Designing a minibinder against the diguanylate cyclase DosC

This site on DosC from Bacillales mixes aromatic and aliphatic side chains with arginines and lysines. The chemical problem is to cover the greasy surface without stranding the charged groups beside it. All structures and binding outcomes here are predictions, with no measurements behind them.

Target sequence: MRWKGRLIAAGIVVLFNIMRYFYYHVYLDVPFDGSFFLLTAVFLAIAYAGGYQYDRADYLSRRDPLTGAYNRRFLIDYVRKLRLSGHPRYGVVLFDLDDFKEINDTYGHEAGDAVLRDFAETLSDFVGNRGIIARWGGDEFLAIFREADDEFKMYAAEEISARMNTLGYAGGRSIGVSFGIAVASSEGEDLESLVDAADHAMYVNKTGRKSQV

Starting binder, 72 residues: DEDEDSEENAEELRRLAEELEEVTDDDDDDDEYVMAEFDALDYIADGGSEEEYEIIRALLLALIAARRAARQ

The two are predicted to dock like this:
């Protein structure tokens, strides 16, 4: 959570109290005593409380309240800036939790919420400082990687499979994860195009698995 | 000229964002890192004033210093 709101509010209070000192104690020649500092401390406490609420509201505006992941709106803006700043070759991984509705129907919505929180934490650990993760839909997540080389699809798929197979929930049952991977070319395709490509890749993988039966 | 100075500023912010990434681990509050990166990317993508550059640079340096101190 950033400190911007608290710092601006505190700065305003400091400036106001400098002006208050000169007006009352220099211009009007009112005797100076310790009550000045007591009132300044009260103003700083109010400024901190108000600034904290602004900072908290700003933080929550970027986040999904259930999972703590970034929200869809922030991710779109983040990727736009990433593309324009010289990162044209970014990676996108779309994730979908297999049978998530069945988890809710069988174990209740609290169990489903716990699965979403645990999955978001696993994705955050997987991505690390290489990018960010966001909740894209109800049971869908996106991971954005700032740089994706030519072999990104291969090593990312292996790493995802290894990490996601350990995701557990009530009853000790693992939940399956479907994913699709897309990488922008050197032209830096937009996010919508890459999400469509990742979604198509995920669908083909699901259809391929059914066909093998 | 001004375009050359802006390009130098953008390159410096890029270097500082990379340095911040190196000193950030998975246990740190990622909001500070991501938002510092976001501000740097915004300057690089859209440009900005010298005052904006100095503010973003100072914030990145402060975060780097704080994270290095916490690791010692």
């Amino acid at each position: 959570m950033r400190w911007k709101g608290r710092l601006i509010a505190a700065g305003i209070v400091v400036l106001f109290n400098i002006m208050r000192y000169f007006y009352y104690h220099v211009y009007l020649d009112v005797p100076f005593d310790g009550s000045f500092f007591l009132l300044t401390a009260v103003f700083l406490a109010i400024a901190y409380a108000g600034g904290y609420q602004y900072d908290r509201a700003d933080y929550l505006s970027r986040r999904d309240p259930l999972t703590g992941a970034y929200n869809r709106r922030f991710l779109i803006d983040y990727v736009r800036k990433l593309r324009l700043s010289g990162h044209p070759r970014y990676g996108v991984v779309l994730f979908d939790l297999d049978d998530f509705k069945e988890i809710n129907d069988t174990y209740g919505h609290e169990a489903g919420d716990a699965v979403l929180r645990d999955f978001a934490e696993t994705l955050s650990d997987f991505v690390g400082n290489r990018g960010i993760i966001a909740r894209w839909g109800g049971d869908e997540f996106l991971a954005i990687f700032r740089e994706a080389d030519d072999e990104f699809k291969m090593y990312a798929a292996e790493e995802i499979s290894a990490r996601m197979n350990t995701l557990g929930y009530a009853g000790g049952r693992s939940i399956g994860v479907s994913f699709g991977i897309a990488v922008a070319s050197s032209e830096g395709e937009d996010l919508e195009s890459l999400v469509d490509a990742a979604d198509h890749a995920m669908y083909v993988n699901k259809t391929g698995r059914k066909s093998q039966v | 000229d001004e375009d050359e100075d802006s390009e130098e500023n953008a390159e410096e912010l890029r270097r500082l964002a990379e340095e911040l990434e190196e000193v950030t681990d998975d246990d740190d509050d990622d909001d500070e890192y991501v938002m510092a990166e976001f501000d740097a990317l915004d300057y690089i993508a859209d440009g900005g004033s010298e005052e904006e550059y100095e503010i973003i640079r100072a914030l990145l340096l402060a975060l780097i210093a704080a994270r290095r101190a916490a690791r010692q």

The binder's second helix supplies most of the starting interface. Each variant is built on the working design, the best so far, and its edits carry forward only if it improves on that design.

The first variant combines E32Y, E37D and A45D in the second helix. E32 grazes target M1, E37 hydrogen-bonds to target Y78 and pairs with R146, and A45 rests against target L84. Predicted affinity decreases relative to the working design. No reliable pose emerges. Shortening E37 or putting a charge beside leucine could be responsible.

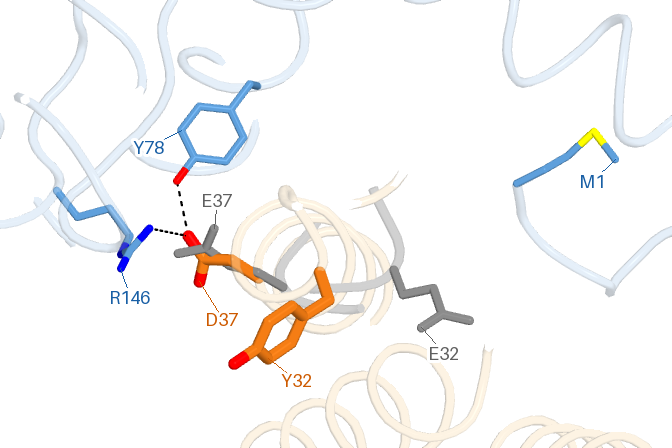
E37D and E32Y near target M1, Y78 and R146, with old side chains gray, new ones orange and target residues blue. In every panel, a dashed line is a polar contact in that particular model; the description keeps to bonds found in a majority of the models.

I55L changes a third-helix residue with no lasting target contact. Modelled in complex, the variant is seemingly a stronger binder, and it becomes the working design. L55 makes no steady contact either, and binder D30 loses its salt bridge to target R63, so the contacts do not explain the gain.

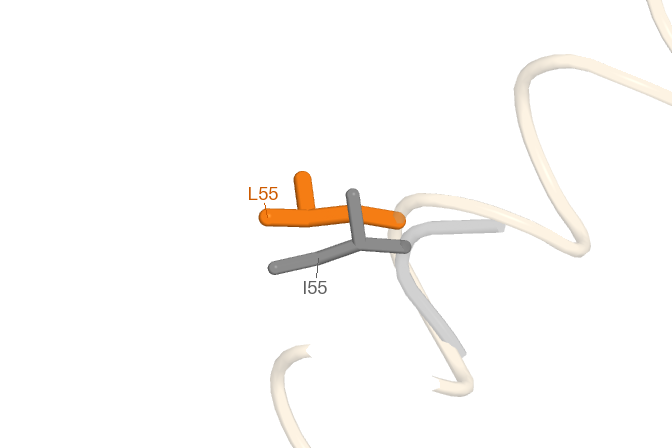
I55L, with no target residue close enough to draw.

Next come D1S, F38Y and D42S. D1 has no steady partner, F38 lies against target F74, D77, Y78 and K81, and D42 forms a salt bridge with that lysine. With these edits, the binder is predicted to hold the target more firmly, and all are kept. Y38 retains the ring's contacts and adds a hydrogen bond to target D77, while S42 hydrogen-bonds to target K81. Either hydroxyl may contribute.

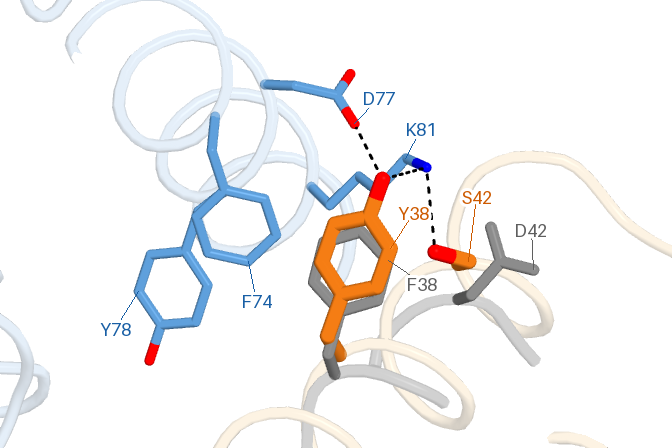
F38Y and D42S with target F74, D77, Y78 and K81.

E32D, L41N and I44L alter the second helix. E32 brushes target M1 and W3, L41 contacts target Y78, K81, L82 and S85, and I44 also meets that serine. The computed result is a large loss of binding. The pose becomes uncertain, plausibly because polar asparagine suits leucine's largely hydrophobic surroundings poorly, though that edit is not isolated.

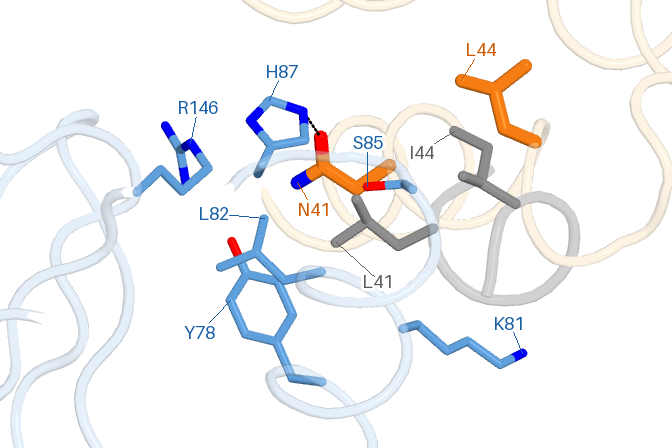
L41N and I44L near target Y78, K81, L82 and S85.

S6F changes a first-helix residue without steady contacts, while L59E replaces a third-helix leucine lying against target K4 and L7. Modelled binding rises, and both edits carry forward. F6 finds no partner, but E59 forms a salt bridge with target R2, and binder D26 gains a hydrogen bond to the backbone of target N129. These polar contacts may account for the gain.

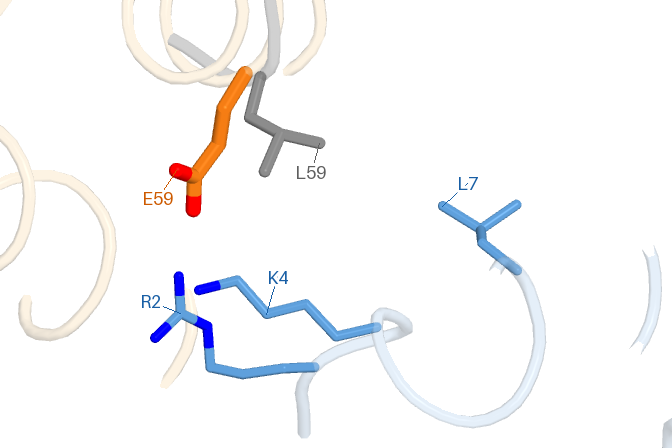
L59E with target R2, K4 and L7.

A36V enlarges a second-helix residue that does not steadily engage the target. The predicted outcome is a loss. V36 gains no contact to explain it, although valine's branched side chain generally suits helices less well than alanine's.

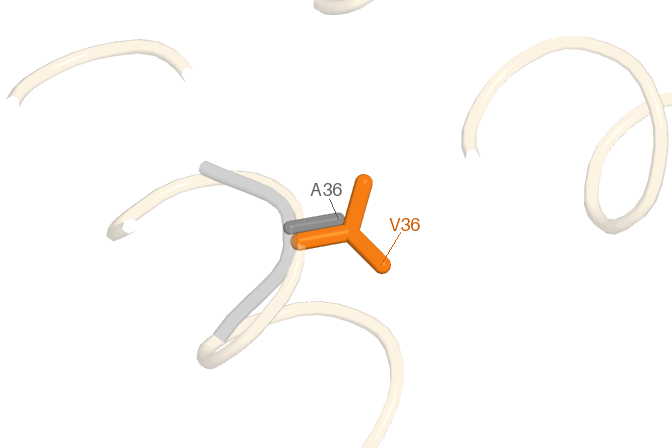
A36V, with no target residue within drawing range.

E32K, M35Y and Y38P come together. E32 skims target M1, M35 lies against target R2, R62 and F74, and Y38 engages target F74, D77, Y78 and K81. Predicted affinity decreases sharply, and the binder cannot be placed reliably. Proline removes the ring and probably disrupts the helix, but the other edits may share the blame.

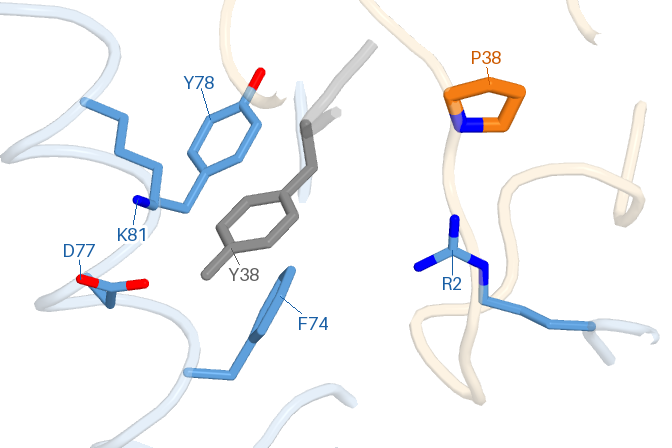
Y38P laid onto the earlier design's pose, near target R2, F74, D77, Y78 and K81.

V34N and E37Q introduce amides where V34 meets target Y70, F74 and I132, and E37 engages target Y78 and R146. The modelled variant is seemingly no different as a binder and is not kept. N34 loses target F74, and Q37 only rests against target R146. Gains elsewhere, including a salt bridge from binder E21 to that arginine, may compensate.

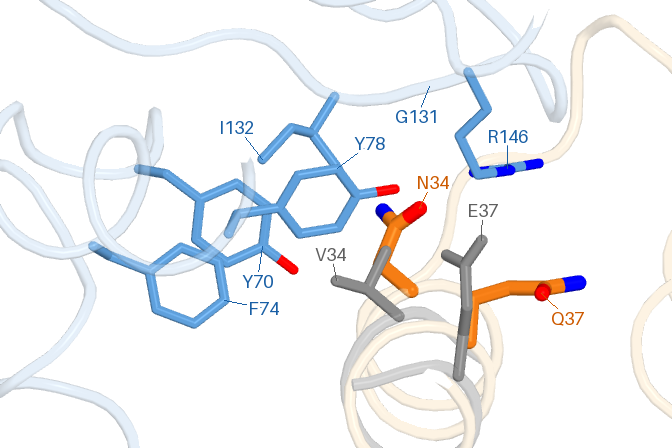
V34N and E37Q with target Y70, F74, Y78, I132 and R146.

A45Y replaces a methyl group that sits against target K81 and L84. With this edit, the binder is expected to hold the target far less firmly. No dependable pose remains, suggesting too little room for an aromatic ring.

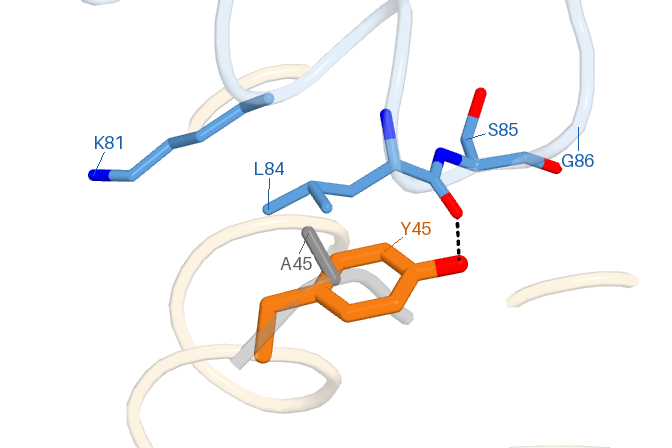
A45Y near target K81, L84, S85 and G86.

D39E, I44V and E59D each change a side chain by one carbon. D39 and E59 both pair with target R2, and I44 leans on target S85. The result is a large loss in predicted binding. Both salt bridges disappear and V44 scarcely reaches the serine, so reach seems to matter even when charge is conserved.

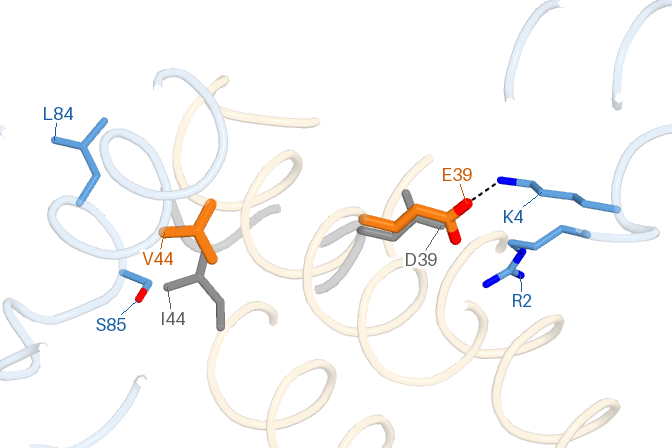
D39E and I44V with target R2, K4, L84 and S85.

Another variant combines D29A, E32K and E59D. Loop residue D29 lacks a steady partner, E32 grazes target M1, and E59 pairs with target R2. Modelled binding rises, and all three join the working design. A29 and binder Y33 now lie against target N129, Y33 hydrogen-bonds to its backbone, and binder E21 pairs with target R146. K32 and D59 make only glancing contact, and binder V34 loses target F74. A closer fit to the target loop may outweigh the losses. E32K and E59D are evidently tolerable here, which points toward their companions in the earlier setbacks.

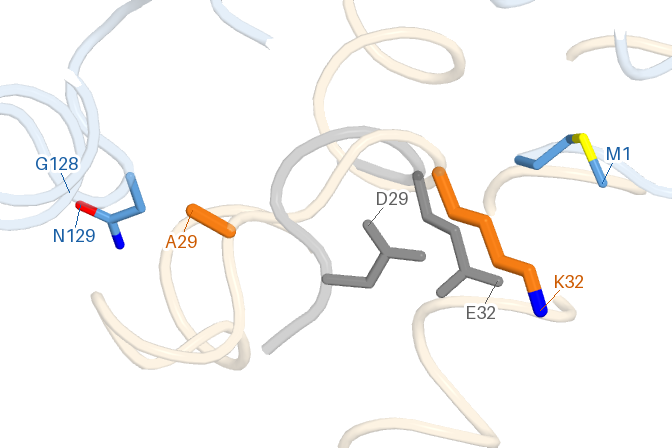
D29A and E32K near target M1, G128 and N129, with the old binder laid onto the new pose.

S42E puts an acid where serine hydrogen-bonds to target K81. The computed outcome is a large loss. E42 touches the lysine without forming a salt bridge, and binder Y38 also loses a hydrogen bond to it. The longer side chain probably disturbs this small network.

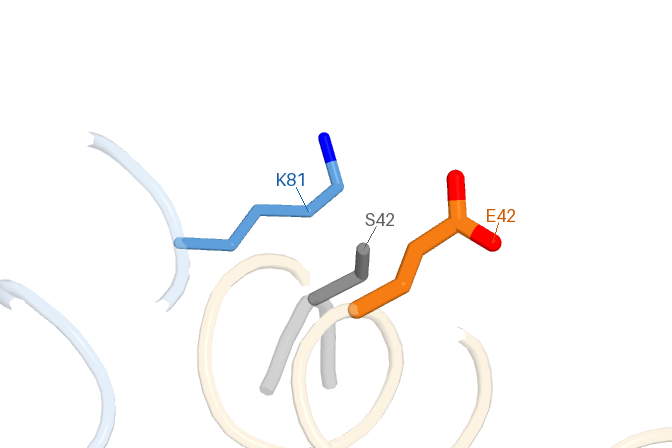
S42E beside target K81.

D26H, A29H and S42D follow. D26 contacts target G128 and N129, A29 also meets that asparagine, and S42 bonds to target K81. Predicted affinity decreases greatly. H26 reaches target R130, H29 shifts to target S124 and D125, and D42 pairs with the lysine. However, binder Y33 loses its hydrogen bonds to target N129 and R146, which may cost more than the new contacts repay.

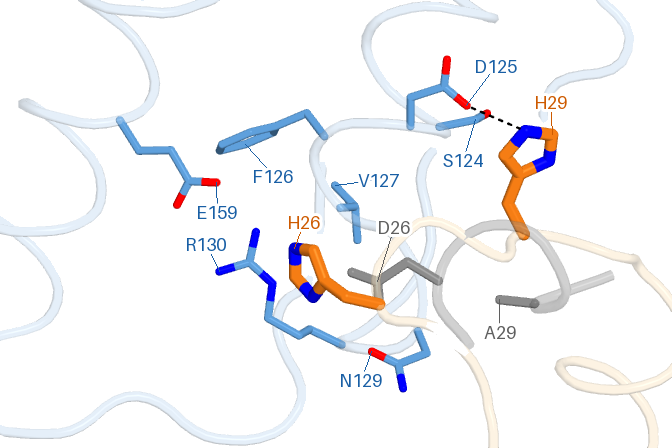
D26H and A29H near target S124, D125, N129 and R130.

D31K reverses a charge in the second helix, where D31 pairs with target R62 and R63, hydrogen-bonds to Y70 and touches Y59. The modelled variant is seemingly a much weaker binder. K31 exchanges those partners for a hydrogen bond to the backbone of target S124, probably because the arginines repel it.

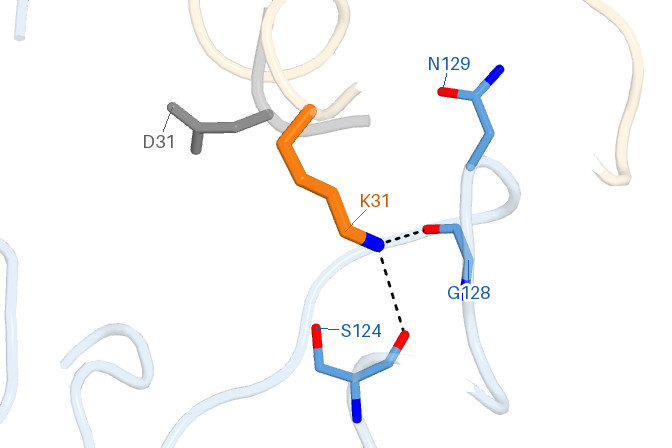
D31K near target S124, G128 and N129, with the old binder laid onto the new pose.

E18R and D30N change residues without steady contacts, while D31E lengthens the acid held by target R62 and R63. With these edits, the binder is predicted to hold the target less firmly. E31 keeps target Y59 and R62 and reaches the M1 backbone, but loses R63 and Y70. Binder Y33 again loses its hydrogen bonds. Glutamate may fit less well, although the accompanying edits also make the binder less negative.

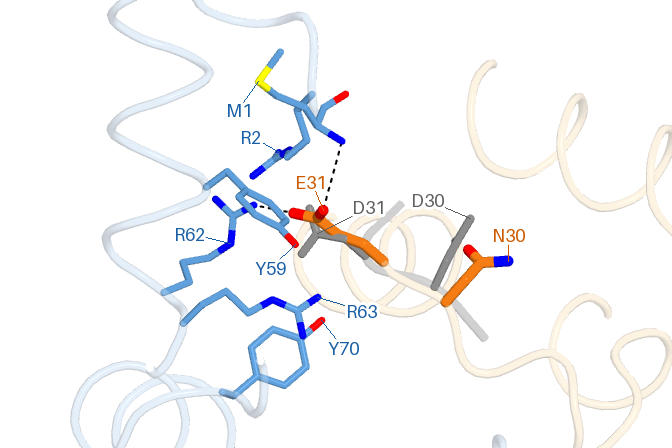
D31E and D30N with target M1, Y59, R62, R63 and Y70.

The best design carries D1S, S6F, D29A, E32K, F38Y, D42S, I55L and L59D, the last by way of glutamate. It is predicted to bind far better than the start, with a confidently modelled interface.

Final sequence: SEDEDFEENAEELRRLAEELEEVTDDDDADDKYVMAEYDALSYIADGGSEEEYELIRADLLALIAARRAARQ

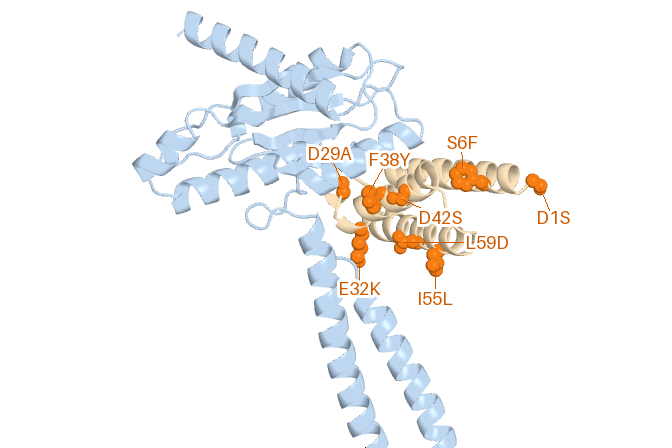
The final complex, with the target pale blue, the binder pale orange and side chains that differ from the start as orange spheres.

The predictions favor a helix with well-placed acids flanking a hydrophobic face. Binder position 31 prefers aspartate for target R62 and R63, and D39 reaches target R2. Binder M35, Y38, L41 and I44 cover the surface from target F74 to S85, with the hydroxyls of Y38 and S42 engaging target K81. Binder D26, A29 and Y33 hold the target loop around N129, while positions 34 and 37 tolerate amides together.

Single edits argue most clearly against lysine at binder position 31, valine at 36, glutamate at 42 and a bulky ring in place of A45. Proline at 38, a polar residue at 41, a longer acid at 39 and histidines at 26 and 29 also look unfavorable, though those predictions come only from combined edits.